# Editing a minibinder against a bacterial SRPBCC protein

The target is a bacterial SRPBCC domain-containing protein, possibly one domain of a longer chain.

Target sequence: MDKIIHLTVHLQCSPHRAYEMFSVNKLLESWLVPVAEVEPTPGGRYELFWEPHDRENNSTIGCRVTAAAPDQLLAFEWRSPKQYKHFANQADPLTHVAVCFIPDQGGTDVHLIHSGWRSSAEWEQARQWQEQAWSGALEELVKRINSG

The starting binder, 87 residues long: KKITAEDVKEAIEKIVKSDDLEKGYEKVFKELEEKGYAEKDINFFLPPPMLDELKELKEEGYSNEEIVEKYLKSNSGFFRFFLKNLR

Predicted complex (target, then binder):
Amino acid sequence: MDKIIHLTVHLQCSPHRAYEMFSVNKLLESWLVPVAEVEPTPGGRYELFWEPHDRENNSTIGCRVTAAAPDQLLAFEWRSPKQYKHFANQADPLTHVAVCFIPDQGGTDVHLIHSGWRSSAEWEQARQWQEQAWSGALEELVKRINSG
Amino acid sequence: KKITAEDVKEAIEKIVKSDDLEKGYEKVFKELEEKGYAEKDINFFLPPPMLDELKELKEEGYSNEEIVEKYLKSNSGFFRFFLKNLR
């Protein structure tokens, strides 16, 4: 049985603005990560750095955009933080994130789907940690956009 | 109840001072739950694999204070990002 992370939030903004929050470096840096180096085209970089002075750890260094349909879908590879890197960042394929932007009642429903988690106990710990990290980050995004 | 950067630092200090890091972790985890912190938040900021890094630092001969400082420094961006904006 494949376990996935599937989180949904509603943003009081257009699908275009919601898409920019995941694809424009300065906007990513406002809610998700201190440093973003993203090129939002297939094969471009999707590199996020939580420790800018230690790029090898707690980062998505080396990750690529796998699909980009502006305002509709952005998908990219993912790398896990230092404590999980020994197995998660050695896996081929890496875990994978797809973000879907669906217009709804003047705003946008954002679906974040993170897949590729293996079934071992240590993989499950990594999945649970990552789900909480996404949940906290998406909560911040909602507060930033919806508070006006 | 929101876990703070001070809660996390104090928890790590107690764990590192323990003779058995795994037992120290279990004790600190229970203490935090009894104070009202959610298990998911404790796991997020004090993930069990943290113990592997603490053990490695201890095996390298660093003092307890050095272990805490090095661990917090190597994860400072995560802590600042997820705990910042509260000061």

The site on the target mixes helices and loops. Trp31, Leu32, Val33, Pro34, Trp50, Pro81, Trp129 and Ala133 offer nonpolar surface, while Glu51, Asn58, Lys82, Gln83, Tyr84 and Gln132 offer charges and hydrogen bonds. The binder meets them with its third, fourth and fifth helices.

Every structure here is a computed model, and every binding outcome is a prediction drawn from such models rather than a measurement. Each design is built from and compared with the best so far, called the template. All edits are to the binder.

## Glu53→Asp and Ser74→Lys

Could Glu53→Asp with Ser74→Lys cost the binder some of its grip? Yes, the predicted grip loosens sharply.

Glu53, in helix 4, forms a salt bridge with the target's Lys82, which Ser74, in helix 5, only grazes. A shorter acid may not reach that lysine, and a new positive charge may repel it. The edited binder cannot be placed reliably, so both ideas are inferences. The template stays.

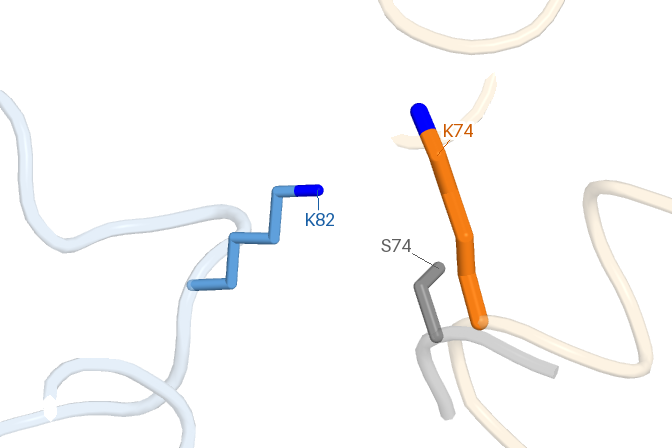
Ser74→Lys beside the target's Lys82, with the old side chain in gray, the new in orange and the target in blue. Each close-up shows one of several predicted models, with close polar atoms joined by dashes; the text counts only contacts that most of the models share.

## Lys73→Tyr and Phe78→Leu

Is binding increased, decreased or unchanged by Lys73→Tyr with Phe78→Leu? Greatly decreased, by prediction.

Both sit in helix 5. Lys73 merely brushes the target's Glu51, whereas Phe78 lies against the target's Trp50, Asn58, Pro81 and Trp129. No dependable binding position emerges after the edits, so the contacts cannot say what is responsible. Neither edit is kept.

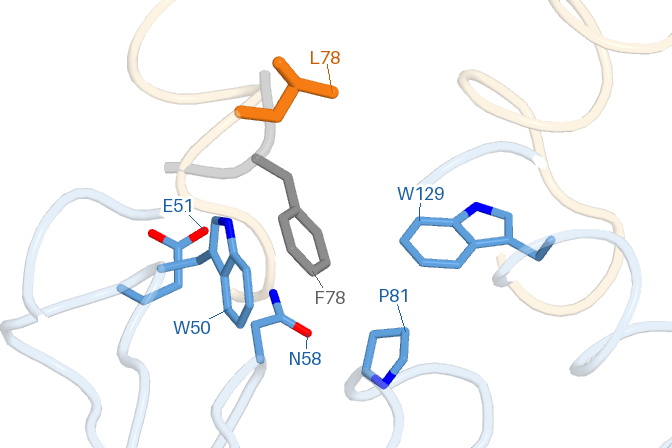
Phe78→Leu, overlaid on the earlier design's pose, among the target's Trp50, Glu51, Asn58, Pro81 and Trp129.

## Ser74→Tyr and Phe81→Met

Ser74→Tyr with Phe81→Met: good idea or bad idea? Bad idea; predicted affinity drops steeply.

Phe81, in helix 5, covers the target's nonpolar stretch from Trp31 to Pro34. Flexible methionine may cover it less well than a flat ring, and tyrosine may crowd the space around position 74. The new complex is too uncertain to confirm either, and the template stands.

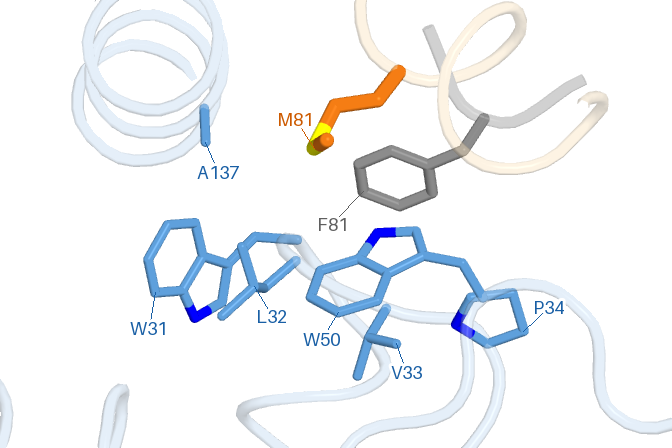
Phe81→Met with the target's Trp31, Leu32, Val33, Pro34, Trp50 and Ala137.

## Ser76→Tyr and Phe78→Leu

Does Ser76→Tyr with Phe78→Leu sacrifice binding strength? No, modelled strength improves, and both edits enter the template.

Ser76, in helix 5, hydrogen-bonds to the target's Glu51, while tyrosine only skims it. Leu78 keeps phenylalanine's partners on the target, Trp50, Asn58, Pro81 and Trp129, along with its backbone hydrogen bond to Glu51. These contacts do not explain the gain, but they suggest that position 78 needs no aromatic ring. The earlier loss with leucine may therefore come from Lys73→Tyr or from that pairing.

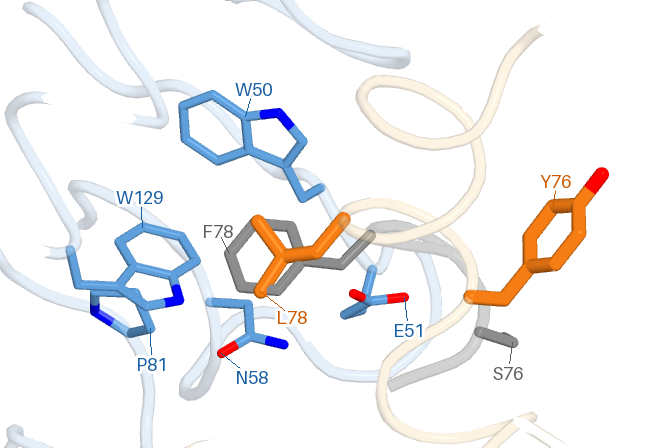
Phe78→Leu and Ser76→Tyr with the target's Trp50, Glu51, Asn58, Pro81 and Trp129.

## Phe44→Ile and Gly77→Leu

Is Phe44→Ile with Gly77→Leu bad news for binding? Yes, computed binding suffers badly.

Phe44, in helix 3, rests on the target's Trp129, Gln132 and Ala133. Gly77, in helix 5, makes a backbone hydrogen bond to the target's Glu51. Isoleucine lacks the ring's broad face, and leucine may obstruct the close approach that glycine allows. With no trustworthy complex to inspect, either could matter. Both are dropped.

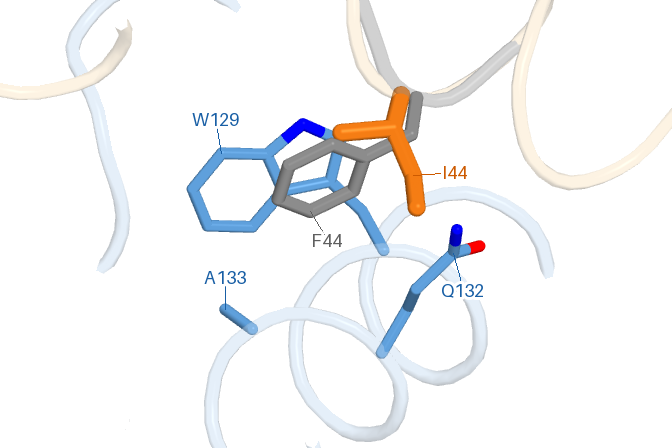
Phe44→Ile, overlaid on the earlier design's pose, beside the target's Trp129, Gln132 and Ala133.

## Pro47→Thr and Ser74→Lys

Plainly put, does Pro47→Thr with Ser74→Lys help or harm? It harms predicted binding severely.

In the current template, Ser74 hydrogen-bonds to the target's Lys82. Lysine replaces that bond with neighboring positive charges, a likely penalty. Loop residue Pro47 lightly touches the target's Gln83 and Tyr84; threonine does likewise and also grazes Trp129, but may leave the loop less rigid. The template is unchanged.

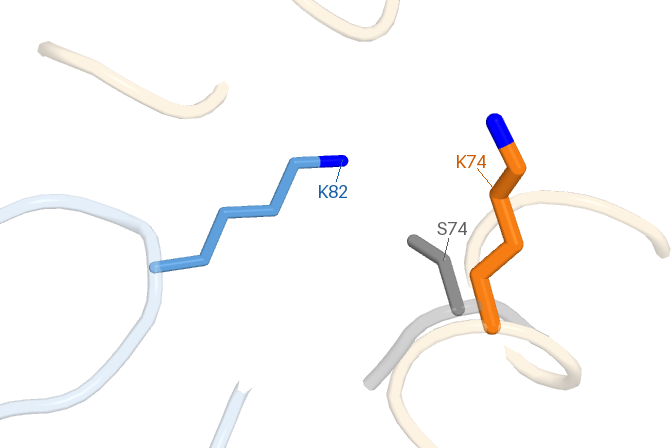
Ser74→Lys next to the target's Lys82.

## Pro49→His and Ser74→Asn

Could Pro49→His with Ser74→Asn loosen the binder's hold? Yes, the modelled hold is far weaker.

Pro49, in helix 4, sits against the target's Gln83, where a larger, polar histidine may fit poorly. Asparagine can form hydrogen bonds, but may not reproduce serine's bond to the target's Lys82. The binder's new placement is unresolved, and neither edit carries forward.

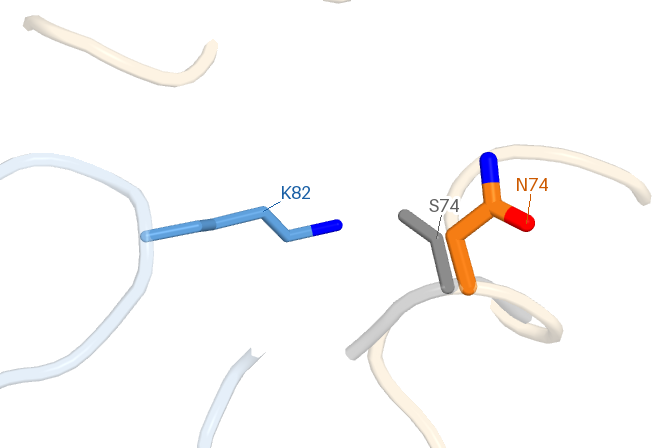
Ser74→Asn next to the target's Lys82.

## Phe81→Ile and Phe82→Tyr

How would you classify binding after Phe81→Ile with Phe82→Tyr: increased, decreased or unchanged? Decreased in the prediction, by a wide margin.

These helix 5 rings meet nonpolar target surface, Phe81 at Trp31 through Pro34 and Phe82 at Ala133. Isoleucine plausibly covers less, and tyrosine may bury a hydroxyl without a partner. No reliable new contacts are available to check this. The template keeps both phenylalanines.

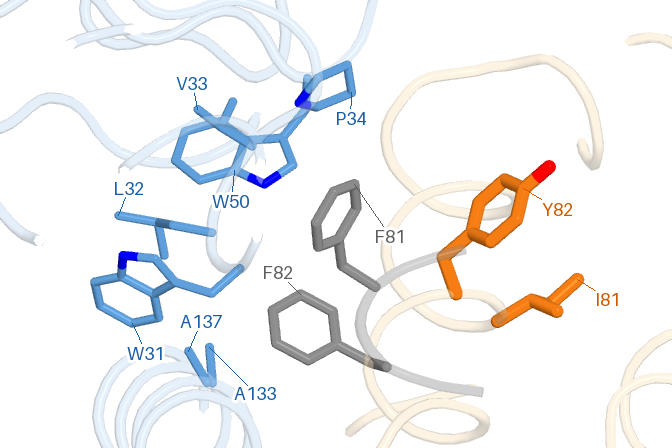
Phe81→Ile and Phe82→Tyr, overlaid on the earlier design's pose, with the target's Trp31 through Pro34, Trp50, Ala133 and Ala137.

## Phe44→Thr and Ser74→Arg

Is Phe44→Thr with Ser74→Arg a good idea or a bad one? A bad one; expected binding falls a long way.

Small, polar threonine is unlikely to replace a ring against the target's Trp129 and Ala133. Arginine brings positive charge to where serine bonds with the target's Lys82. This reasoning rests on the template, which stays, because the edited binder finds no convincing position.

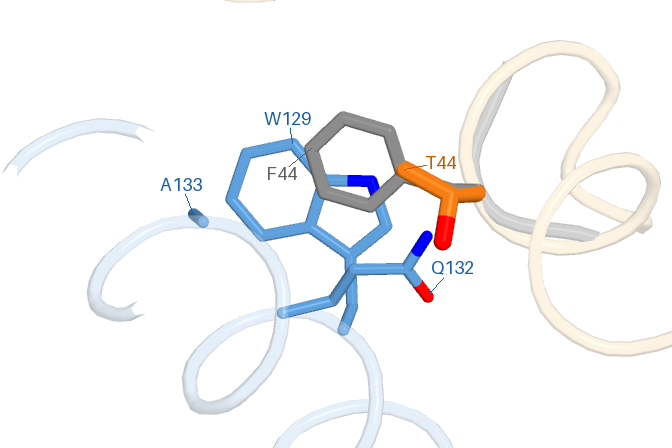
Phe44→Thr, overlaid on the earlier design's pose, beside the target's Trp129, Gln132 and Ala133.

## Tyr76→Ser and Asn85→Phe

Does Tyr76→Ser with Asn85→Phe give up binding strength? No, predicted strength improves greatly, and this design becomes the template.

Restoring Ser76 brings back a backbone hydrogen bond to the target's Glu51. Further along helix 5, Asn85 has no lasting contact, whereas Phe85 lies on the target's Gly136. Having no side chain, glycine leaves an open patch on a helix that a ring can cover. Both changes plausibly contribute, and their shares cannot be separated.

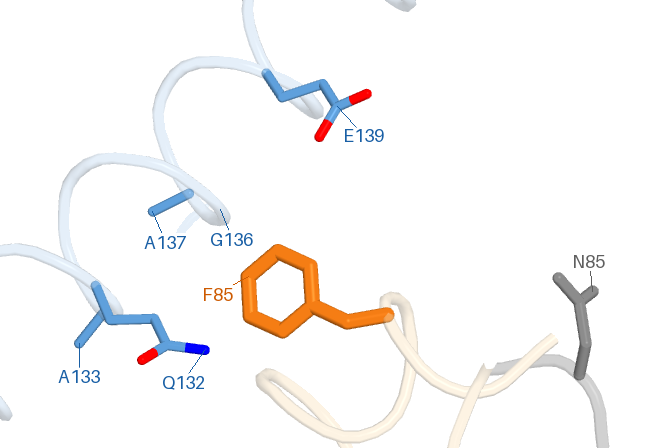
Asn85→Phe, with the old binder overlaid on the new pose, near the target's Gln132, Ala133, Gly136, Ala137 and Glu139.

## Lys40→Leu and Phe44→Ala

Does Lys40→Leu with Phe44→Ala spell bad news? Yes, modelled binding suffers heavily.

Lys40, in helix 3, now only brushes the target's Gln132, while Phe44 still covers the target's Trp129, Gln132 and Ala133. Removing the ring seems the likelier cause, although the edits come together and yield no dependable complex. Both are set aside.

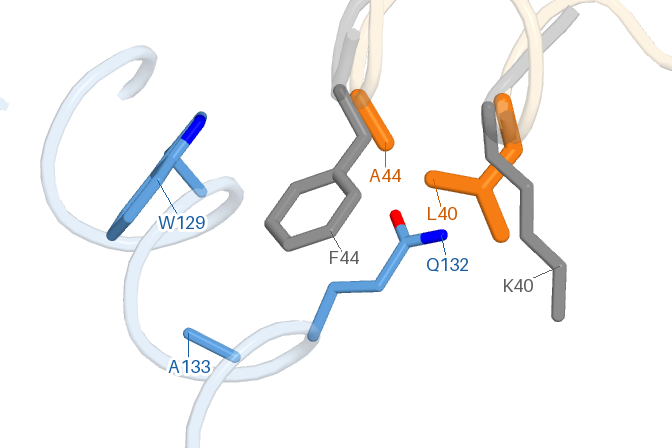
Phe44→Ala and Lys40→Leu, overlaid on the earlier design's pose, with the target's Trp129, Gln132 and Ala133.

## Asn75→Glu and Ser76→Ala

Would you say Asn75→Glu with Ser76→Ala helps or harms? It harms predicted binding.

Glu75, in helix 5, keeps asparagine's hydrogen bond to the target's Asn58 and gains a salt bridge to its Lys82, but also approaches its negatively charged Glu51. Ala76 loses the backbone bond to Glu51, and the binder's Leu78 no longer rests on the target's Pro81. These costs apparently outweigh the new bridge, so the template stays.

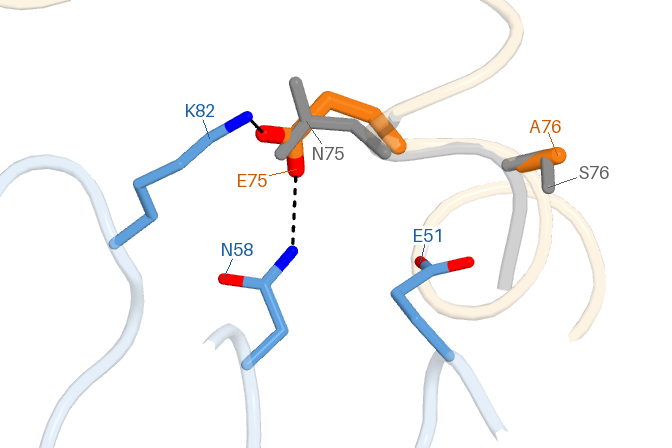
Asn75→Glu and Ser76→Ala with the target's Glu51, Asn58 and Lys82.

## Pro47→Gln and Phe81→Leu

Might Pro47→Gln with Phe81→Leu cost some grip? Yes, the computed grip slackens greatly.

Gln47 goes beyond proline's light touch, hydrogen-bonding to the target's Tyr84 and leaning on its Trp129. But where Phe81 covers the target's Trp31 through Pro34 and Trp50, leucine only skims Trp31, Leu32 and Trp50. Lost nonpolar coverage would fit the methionine and isoleucine results too, though losing proline may also matter. Neither edit is kept.

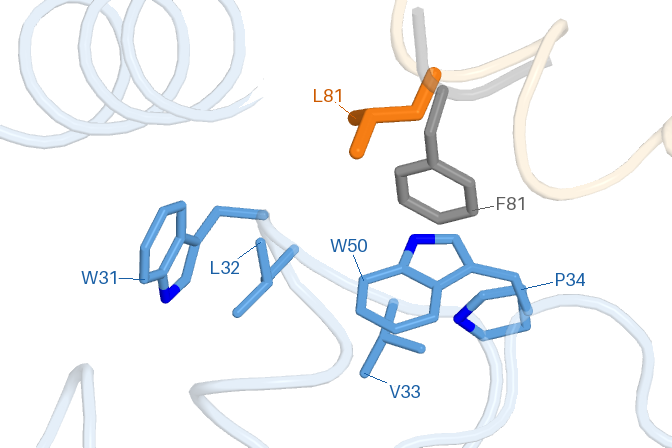
Phe81→Leu with the target's Trp31, Leu32, Val33, Pro34 and Trp50.

## Pro47→Ala and Leu78→Ile

Does Pro47→Ala with Leu78→Ile leave binding increased, decreased or unchanged? Much decreased, according to the prediction.

Ala47 grazes the target's Tyr84 but no longer Gln83. Ile78 trades the target's Pro81 for Trp129 while keeping its other partners, and the binder's Phe82 gains contact with the target's Trp50. Such modest shifts do not explain so large a loss. A looser loop, or isoleucine's branching close to the helix backbone, might contribute. The template stands.

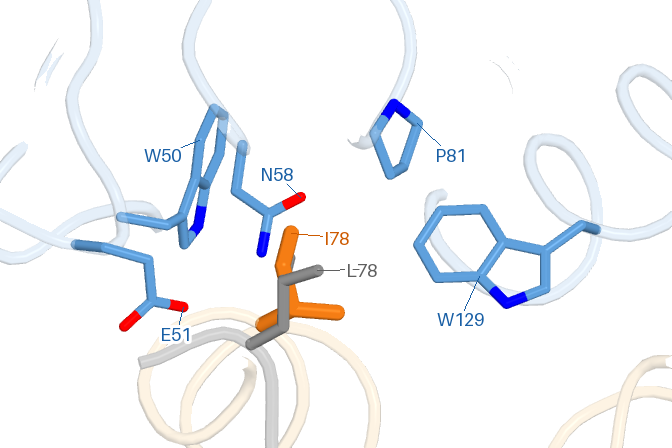
Leu78→Ile among the target's Trp50, Glu51, Asn58, Pro81 and Trp129.

## Ser74→Leu and Gly77→Thr

Ser74→Leu with Gly77→Thr: good or bad for binding? Bad; predicted affinity falls sharply.

Leucine's side chain cannot make serine's hydrogen bond to the target's Lys82. Threonine adds bulk where Gly77 bonds to the target's Glu51, and may crowd that approach as leucine might. The binder's position becomes too uncertain to tell, and both edits are discarded.

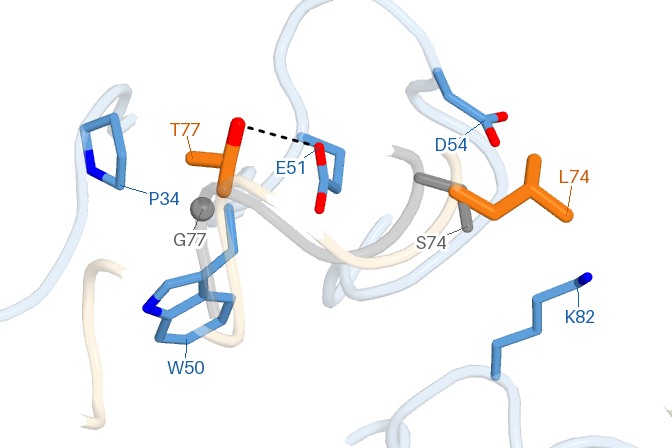
Gly77→Thr and Ser74→Leu with the target's Pro34, Trp50, Glu51, Asp54 and Lys82.

## Phe82→Leu and Arg87→Tyr

Is binding strength sacrificed by Phe82→Leu with Arg87→Tyr? Yes, modelled strength is far lower.

Phe82 lies against the target's Trp129 and Ala133, while Arg87, at the binder's tail, scarcely reaches the target's Glu140. With the earlier tyrosine result, this suggests that position 82 suits a large, wholly nonpolar ring. Neither design isolates that position or gives a reliable complex, however. The template stays.

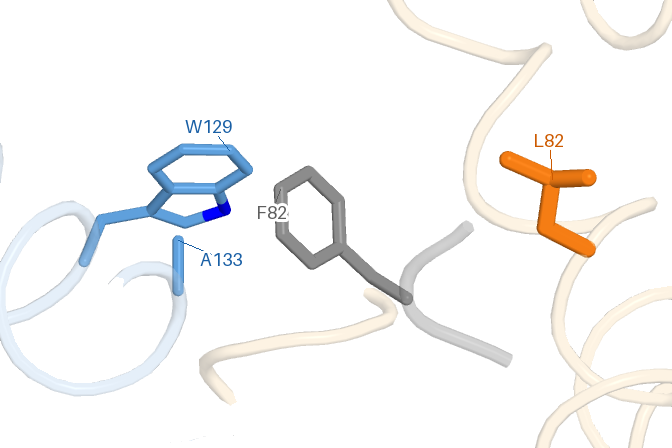
Phe82→Leu, overlaid on the earlier design's pose, beside the target's Trp129 and Ala133.

## The resulting design

The best design overall carries Phe78→Leu and Asn85→Phe, with position 76 back to serine. It is predicted to bind far better than the starting binder, and its interface is modelled with confidence.

Final sequence: KKITAEDVKEAIEKIVKSDDLEKGYEKVFKELEEKGYAEKDINFFLPPPMLDELKELKEEGYSNEEIVEKYLKSNSGLFRFFLKFLR

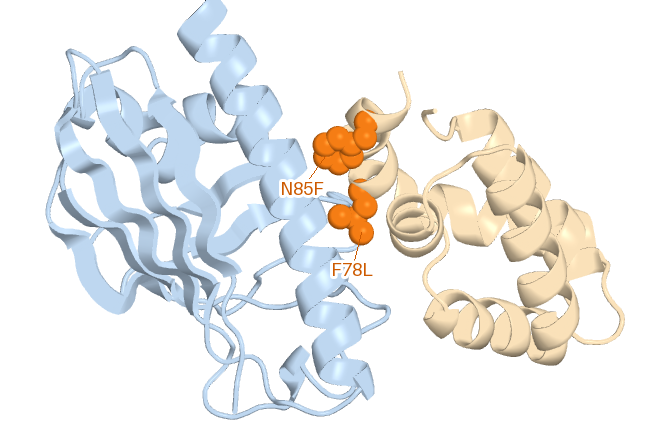
The whole final complex, with the target in pale blue, the binder in pale orange and the side chains that differ from the start as orange spheres.

## What does this target want from a binder?

Because the edits come in pairs, preferences at single positions are inferences. The predictions favor a broad nonpolar face. The binder's Phe44 and Phe82 meet the target's Trp129 and Ala133, Phe81 covers the target's Trp31 through Pro34 and Trp50, and Phe85 extends the face over the target's Gly136. At binder position 78, leucine is enough.

Around that face, they favor compact, uncharged binder residues: Ser74 for the target's Lys82, Asn75 for its Asn58, and Ser76 and Gly77 for backbone bonds to its Glu51. The best design also retains Asp41 bonded to the target's Gln132, Glu53 paired with its Lys82, and Pro47 and Pro49 beside its Gln83 and Tyr84.

The predictions argue against shrinking the binder's rings at 44, 81 and 82, adding a hydroxyl at 82, adding bulk at 74 or 77, or replacing those prolines. They also disfavor positive charge beside the target's Lys82 and negative charge beside its Glu51, even when a new salt bridge comes with it.